The target is a transcription termination factor from Phytoplasma.

Target sequence: MKKIRNSIIIDLYQYDFYQNNIHNNDNININILKHIIKNIDLIDLIIKKNLYNYEINRLNKVDKAIIRLATFELLNKKNSHKIIINEAIELTKKYSDLNNSKQYKFNNKILHLIFEDVEKNKYKINEL

Starting antibody Fv, numbered sequentially along each chain: VH: QVQLVQSGAEVKKPGASVKVSCKGSGYSFKDDIIHWVRQAPGQRLEWIGEIIPLFKITKYNQKFKGRVTLTVDISASTAYMELSSLRSEDTAVYYCARFSGRKGYPGTLSIWGQGTLVTVSS VL: DVVMTQSPLSLPVTPGEPASISCRSSQSLSEFFPNTYLNWYLQKPGQSPQLLIYGVSNRASGVPDRFSGSGSGTDFTLKISRVEAEDVGVYYCMQRSPSSFTFGQGTKVEIK

In silico complex, binder last:
């Protein structure tokens, strides 16, 4: 599971540079990645709603990737929100909280707001 | 001001290795993909590979796989290209370049280092 | 790999006259991404490549409007409406695909 999330984060990070459908056949989780990309507009809409006028493009690309993956997992409901958010915070500490950074606090707050939004509203995700 | 500044020219004998540095300034190295491109005298530009500094993930042009190693030191905002088993055909100017990570068209190598001449001669 | 082929390889021009450079790809560039990543670079003698045109037709910042790009699929063109002395150098097209970046052979533009 940690290796799977790491691989998806790396590909989502690259997605922001290339702005394309992903063609990296070396990703063992290509179906999960395709599912996220198919729903990327919905995922980004939910993120934007819960940023309270903070623009999504102001996020570092790695934080945007982490939050996008976690938002998809909250929509997809295969794990508890506690597991999903905890894994996202571990990724934030690993990749974004380099010395004295408090990005994990921001990401934790946003993901809990996103969880409440997802539970309150019955968003439909597009299947592959 | 966004810049890439490379190490100086090098003269090497066949069979040796060379390591070229590329120091970035004016931006966050964590939000970057660094590319390496070379140009032999009178020849076209040739892509060597790329590195994603944050994850230290590399992709190489197959022509160079096995002889080239791309690395980074994020704290020094410096990327490195090492080419081993040098041949006379490796005489070229070596460039680092980055994507425009700002507003603009994606997939564009818009910022280039000044180039590093590597001469391989016996 | 996607092969990029430029023509002509050498283009002597008289200042004030137009110039046109063709670039062809071995595969349609519209197949890879929603956007077509076809760029044009100018390399002046002794300098690094500088971006002129990105995404087929968009001028980079500071590039004069005498430069224009067009094309689609496999066929792309760079036009200079009136060549000036500072336009000498080698022009390269470049494509980006998921697995590679490849450049054309270059077109040397020179006065006379």
């Amino acid at each position: 599971m940690k290796k799977i999330r790491n691989s998806i984060i790396i590909d989502l990070y690259q997605y922001d540079f290339y702005q394309n459908n992903i063609h990296n056949n070396d990703n063992i989780n290509i179906n999960i990645l395709k599912h996220i990309i198919k729903n990327i507009d919905l995922i980004d809409l939910i993120i934007k709603k819960n940023l309270y006028n903070y623009e999504i493009n102001r996020l570092n690309k790695v934080d945007k990737a982490i939050i996008r993956l976690a938002t998809f997992e909250l929509l997809n409901k295969k794990n508890s929100h506690k597991i999903i958010i905890n894994e996202a915070i571990e990724l934030t500490k690993k990749y974004s909280d380099l010395n004295n950074s408090k990005q994990y606090k921001f990401n934790n707050k946003i993901l809990h707001l996103i969880f409440e939004d997802v539970e309150k509203n019955k968003y439909k995700i597009n299947e592959l | 001001q966004v810049q890439l500044v490379q190490s100086g020219a090098e003269v090497k004998k066949p069979g040796a290795s060379v390591k070229v540095s590329c120091k970035g300034s004016g931006y966050s190295f964590k939000d970057d993909i660094i590319h390496w491109v070379r140009q032999a005298p009178g020849q076209r530009l040739e892509w060597i590979g790329e590195i994603i500094p944050l994850f230290k993930i590399t992709k190489y042009n197959q022509k160079f796989k096995g002889r080239v190693t791309l690395t980074v030191d994020i704290s020094a905002s410096t990327a490195y290209m090492e080419l081993s088993s040098l041949r006379s055909e490796d005489t070229a100017v070596y460039y680092c370049a980055r994507f425009s990570g700002r507003k603009g068209y994606p997939g564009t190598l818009s910022i280039w280092g000044q180039g590093t001449l590597v001469t391989v001669s016996s | 790999d996607v092969v990029m082929t430029q023509s002509p390889l050498s283009l002597p021009v008289t200042p004030g006259e137009p110039a046109s450079i063709s670039c062809r790809s071995s595969q349609s560039l519209s197949e890879f991404f929603p956007n077509t990543y076809l760029n044009w670079y100018l390399q002046k003698p002794g300098q690094s490549p500088q971006l002129l045109i990105y995404g087929v037709s968009n001028r980079a910042s500071g590039v004069p409007d005498r430069f224009s790009g067009s094309g689609s699929g496999t066929d792309f063109t760079l036009k200079i409406s009136r060549v000036e002395a500072e336009d000498v150098g080698v022009y390269y097209c470049m494509q980006r695909s998921p697995s590679s970046f490849t450049f054309g052979q270059g077109t040397k533009v020179e006065i006379k």

Every structure and binding outcome here is computed rather than measured.

## Mutant 1: VH I52S

VH Ile52 rests against the target's Tyr13 and Gln14. Compared with the starting design, the predicted outcome of I52S is a large loss. The mutant cannot be placed reliably on the target; small, polar serine probably removes essential hydrophobic packing.

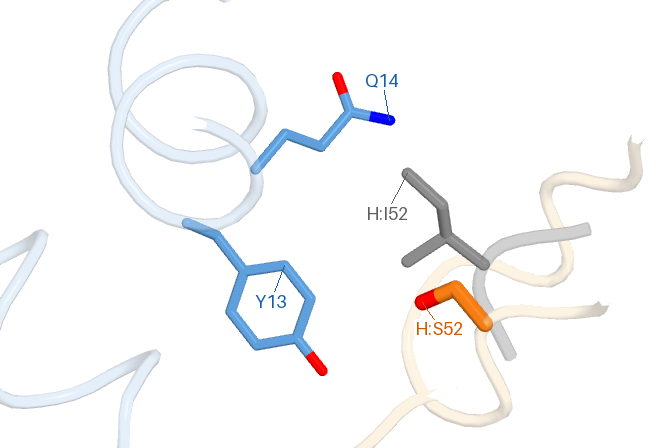
VH I52S, with the old side chain gray, the new one orange and target Tyr13 and Gln14 blue. These views use one predicted model apiece and draw its polar contacts as dashes; only those that persist from model to model count as bonds in the text.

## Mutant 2: VH I57V

VH Ile57, in CDR-H2, touches the target's Ile10. Predicted affinity improves after I57V, making this the current lead. Valine, one carbon shorter, keeps the same hydrophobic partner, so the contacts do not explain the gain.

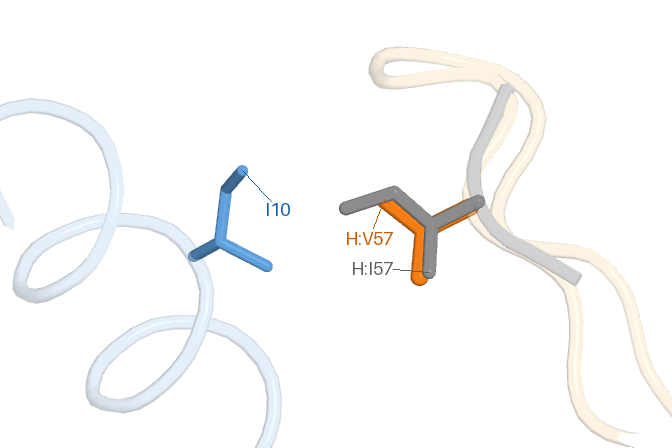
VH I57V beside target Ile10.

## Mutant 3: VL E31S

VL Glu31, in CDR-L1, has no lasting contact with the target. Modelled in the complex, the E31S mutant seems to bind much like the current lead and is set aside. Serine finds no partner either, which may be why losing the charge matters little.

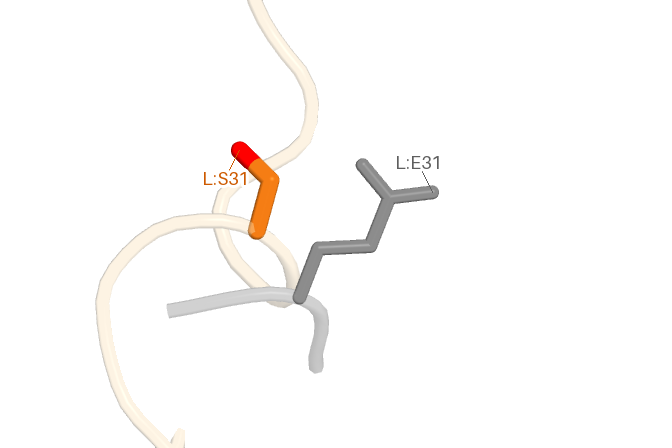
VL E31S, with no target residue near enough to draw.

## Mutant 4: VH D31K

VH Asp31, in CDR-H1, grazes the target's Tyr13, Phe17, Asn60 and Lys61. D31K is predicted to be highly detrimental to binding. No dependable bound structure emerges, but repulsion between the new lysine and target Lys61 is a plausible cause.

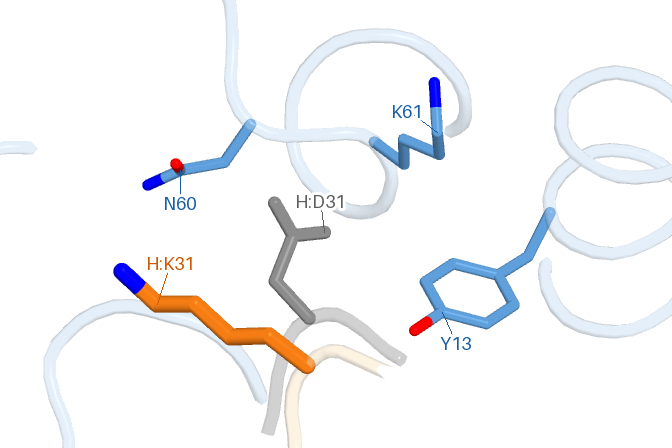
VH D31K with target Tyr13, Asn60 and Lys61.

## Mutant 5: VH R102P

VH Arg102, in CDR-H3, hydrogen-bonds to target Asn60 and the backbone of target Arg58. R102P weakens computed affinity. Proline only brushes the target's Asp16, Phe17, Gln19 and Lys61, and its inability to donate hydrogen bonds probably matters.

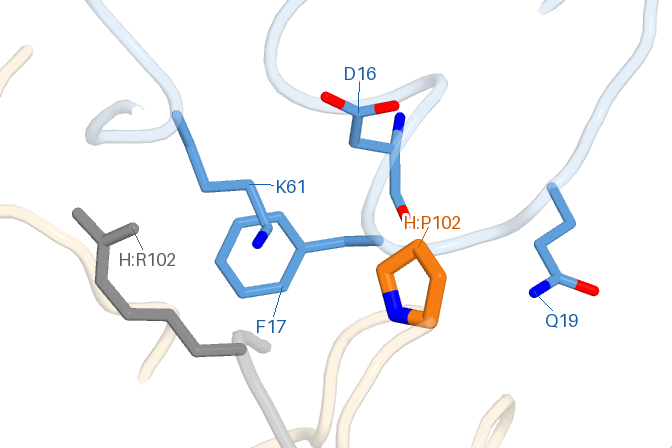
VH R102P, with the old binder overlaid on the new pose near target Asp16, Phe17, Gln19 and Lys61.

## Mutant 6: VH F55I

VH Phe55 nestles among the target's Ile9, Ile10, Tyr13, Val62 and Tyr95. Against the current lead, F55I brings a large predicted loss. The mutant's placement is uncertain; isoleucine, though hydrophobic, probably cannot cover this patch as a broad aromatic ring does.

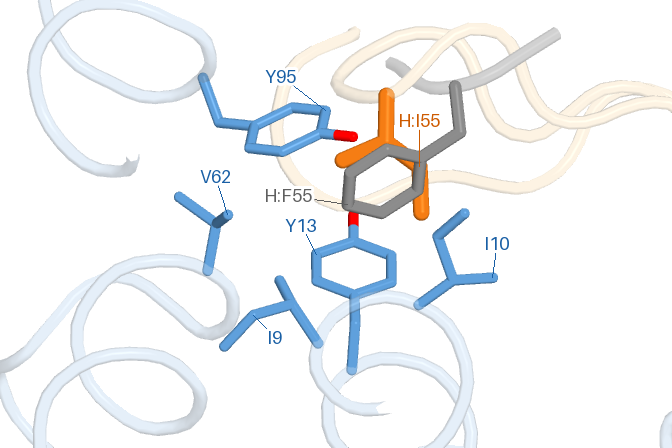
VH F55I among target Ile9, Ile10, Tyr13, Val62 and Tyr95.

## Mutant 7: VH P106Q

VH Pro106, in CDR-H3, lies against target Gln19. Predicted affinity after P106Q is about unchanged, and the current lead stays. Glutamine skims target Asp16 and Gln19. Changes elsewhere may cancel out: target Tyr18 gains hydrogen bonds, for example, while VH Phe55 parts from target Val62.

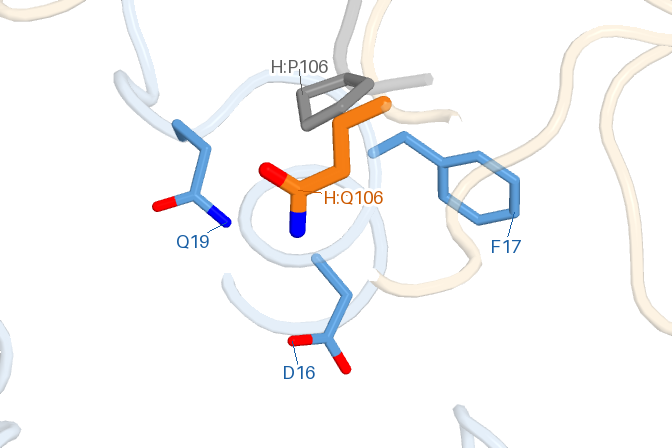
VH P106Q near target Asp16, Phe17 and Gln19.

## Mutant 8: VH D31E

D31E lengthens VH Asp31, which sits loosely by target Tyr13, Phe17, Asn60 and Lys61. The modelled mutant seems no different as a binder and is not kept. Glutamate leans on target Asn60. Set beside the lysine swap, this suggests that charge matters more here than length.

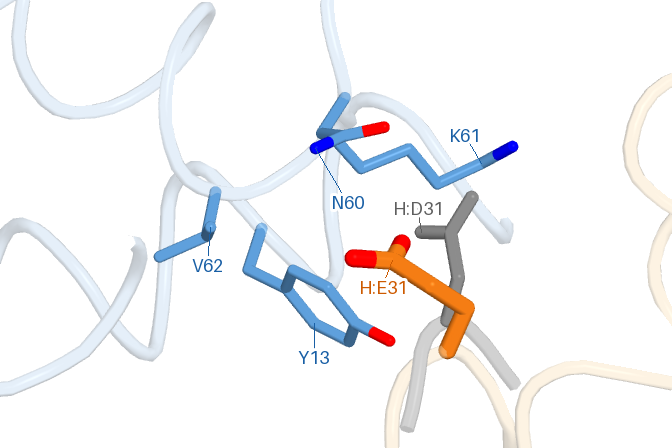
VH D31E with target Tyr13, Asn60, Lys61 and Val62.

## Mutant 9: VH L54I/VL E31S

VH Leu54 meets target Val62 and Tyr95, while VL Glu31 has no regular partner. Together, L54I/E31S are predicted to benefit binding, and both enter the current lead. VH Ile54 also reaches target Tyr13, VH Asp31 now hydrogen-bonds to the backbone of target Lys61, and VL Ser31 stays free. Since E31S alone was neutral in the same background, L54I is the likelier contributor, perhaps because branching nearer the backbone fits this patch better.

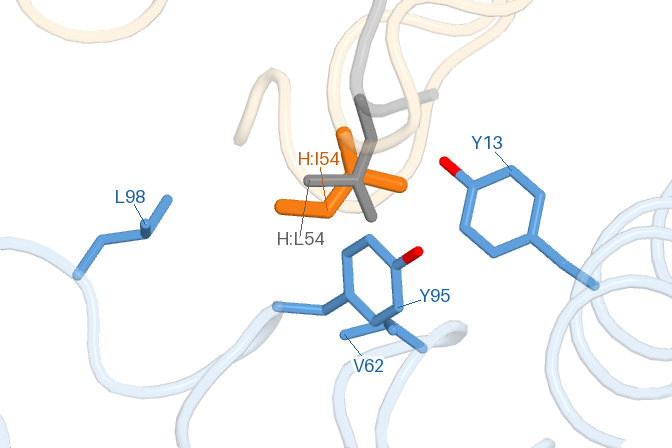
VH L54I with target Tyr13, Val62, Tyr95 and Leu98.

## Mutant 10: VH P106I/VL R96E

VH Pro106 now only grazes target Phe17 and Gln19, and VL Arg96 lies against target Tyr18. P106I/R96E weakens predicted affinity. VH Ile106 makes faint contact with target Phe17, VL Glu96 scarcely reaches target Tyr18, and VH Asp31 releases target Lys61. Arginine may suit the aromatic ring better than glutamate does, but neither swap is tested alone.

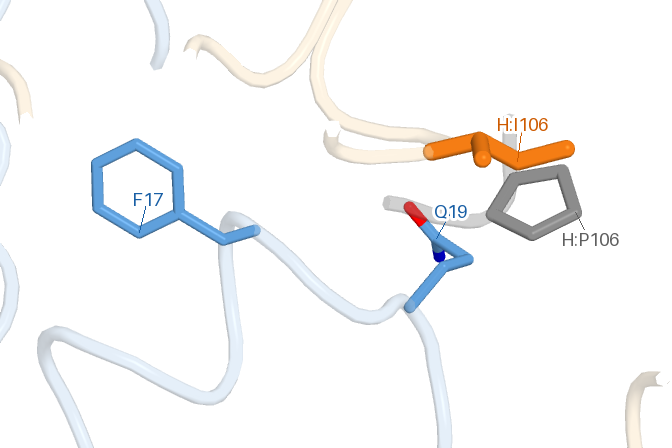
VH P106I near target Phe17 and Gln19.

## Mutant 11: VL N35S

VL Asn35, in CDR-L1, lightly touches target Gln19. Relative to the current lead, N35S is a predicted wash and is dropped. Serine loses that touch, and VL Tyr37 stops resting on target Tyr18, suggesting that neither contact contributes much here.

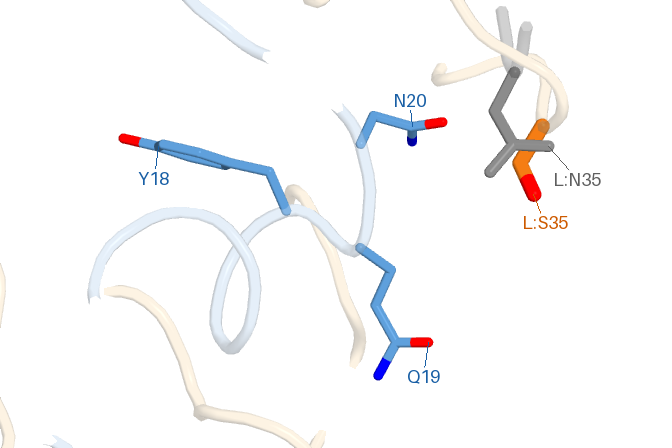
VL N35S near target Tyr18, Gln19 and Asn20.

## Mutant 12: VH D32S

VH Asp32 hydrogen-bonds through its backbone to target Tyr13. Computed affinity rises after D32S, and the swap is carried forward. Serine keeps that bond, while VH Ile33 gains contact with target Tyr13, VH Pro106 with target Gln19, and VL Tyr37 with target Asn21. A smaller, uncharged residue may let the loops settle closer.

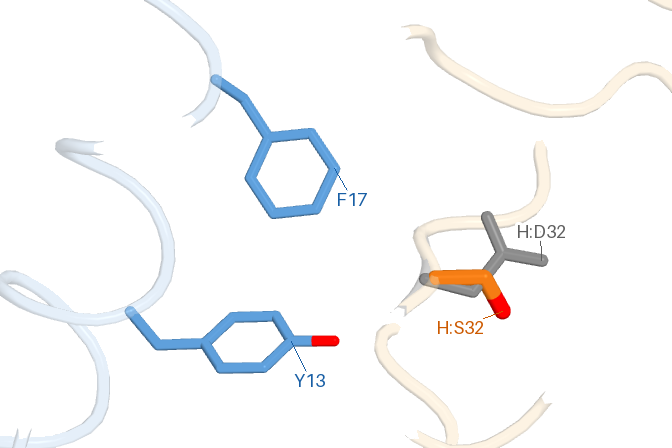
VH D32S beside target Tyr13 and Phe17.

## Mutant 13: VH F99L

VH Phe99, in CDR-H3, presses against target Phe17 and Tyr18. In the model, the F99L mutant appears to bind more strongly and becomes the current lead. Leucine keeps both partners, although some contacts elsewhere disappear, including a backbone bond between VH Gly107 and target Phe17. It may fit the rings more comfortably, but the contacts alone do not account for the gain.

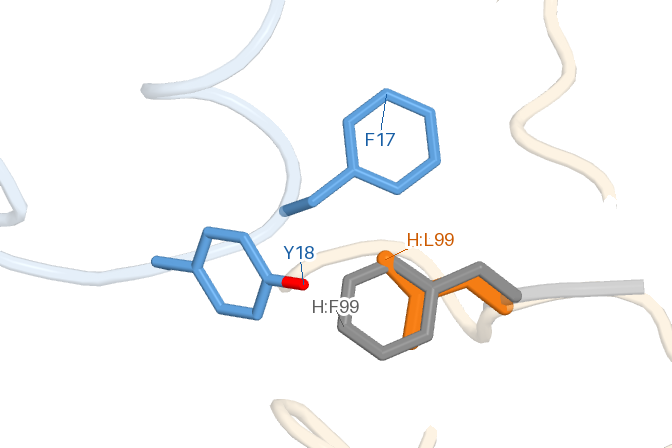
VH F99L beside target Phe17 and Tyr18.

## Mutant 14: VH D31K/S32D

VH Asp31 touches target Asn60 and Lys61, bonding to the latter's backbone, and the VH Ser32 backbone bonds to target Tyr13. D31K/S32D is expected to harm binding severely. VH Lys31 hydrogen-bonds to target Tyr13 and Asn60 but leaves Lys61, while VH Lys30 and Asp32 lack the former bonds to target Tyr13. Earlier mutants disfavor both new residues, so both may contribute.

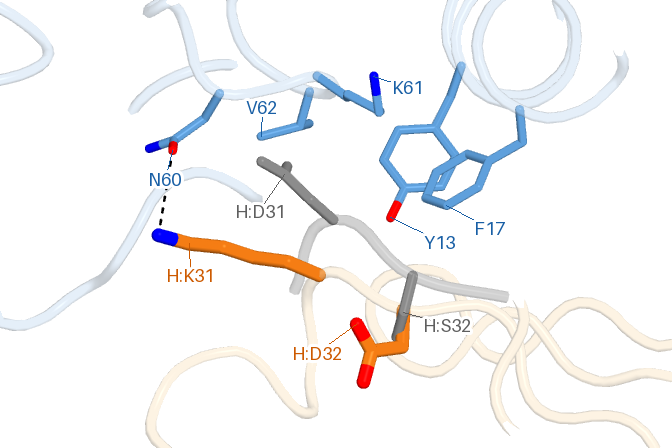
VH D31K/S32D with target Tyr13, Phe17, Asn60, Lys61 and Val62.

## Mutant 15: VH P106T

VH Pro106 is just within reach of target Phe17. P106T leaves predicted affinity essentially as is, so proline stays. Threonine brushes target Phe17 and Gln19. New hydrogen bonds to target Phe17 and Tyr18 elsewhere may offset those VH Arg102 loses with target Tyr15 and Asp16.

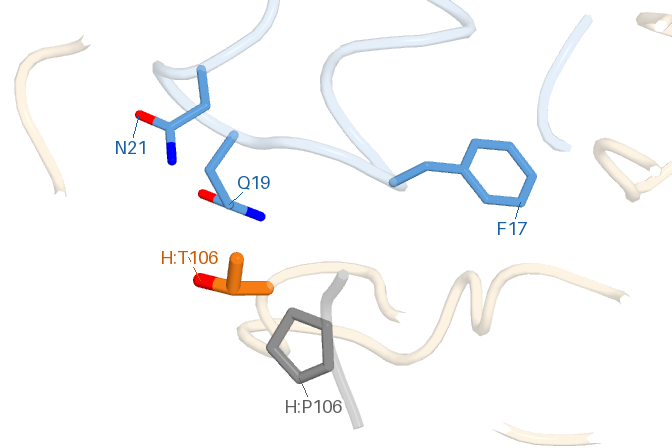
VH P106T near target Phe17, Gln19 and Asn21.

## Mutant 16: VH R102P

VH Arg102 now stretches along target Tyr15 through Tyr18, hydrogen-bonding to the backbones of Tyr15 and Asp16. With the current lead as reference, R102P is a predicted loss. Proline contacts target Asp16 and Gln19, and VL Pro34 picks up target His23, apparently too little to replace arginine's reach and hydrogen bonds.

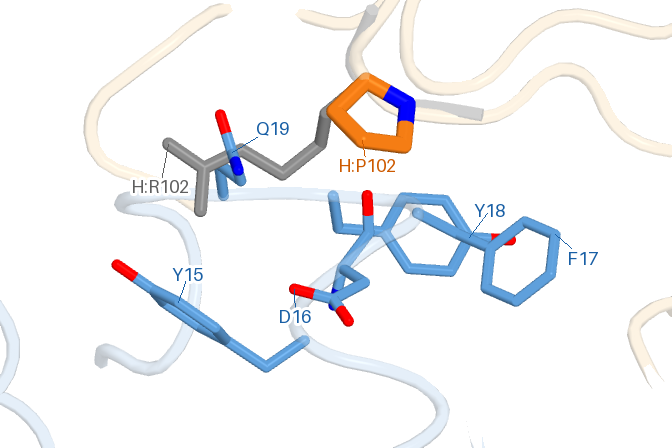
VH R102P with target Tyr15, Asp16, Phe17, Tyr18 and Gln19.

## What the target wants

The best design carries VH D32S/L54I/I57V/F99L and VL E31S. It is predicted to bind far better than the start, with a confidently modelled interface.

Final sequence: VH: QVQLVQSGAEVKKPGASVKVSCKGSGYSFKDSIIHWVRQAPGQRLEWIGEIIPIFKVTKYNQKFKGRVTLTVDISASTAYMELSSLRSEDTAVYYCARLSGRKGYPGTLSIWGQGTLVTVSS VL: DVVMTQSPLSLPVTPGEPASISCRSSQSLSSFFPNTYLNWYLQKPGQSPQLLIYGVSNRASGVPDRFSGSGSGTDFTLKISRVEAEDVGVYYCMQRSPSSFTFGQGTKVEIK

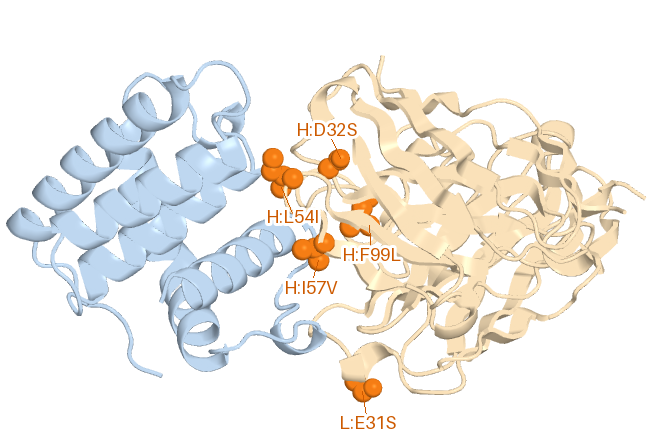
The final complex, with the target pale blue, the binder pale orange and side chains that differ from the start as orange spheres.

The predictions favor well-fitted hydrophobic side chains over the target's helical patch around Ile10, Tyr13, Val62 and Tyr95: isoleucine at VH 52 and 54, phenylalanine at VH 55, and valine nearby at VH 57. Target Phe17 and Tyr18 suit leucine at VH 99 and a long hydrogen-bond donor, arginine, at VH 102, with VL Arg96 also engaging Tyr18. In CDR-H1, they favor an acidic residue at VH 31, near target Lys61, and small, neutral serine at VH 32.

VH 106 and VL 35 tolerate the polar swaps tried without predicted benefit. The predictions argue against serine at VH 52, isoleucine at VH 55, lysine at VH 31, proline at VH 102, and the pairing VH P106I/VL R96E.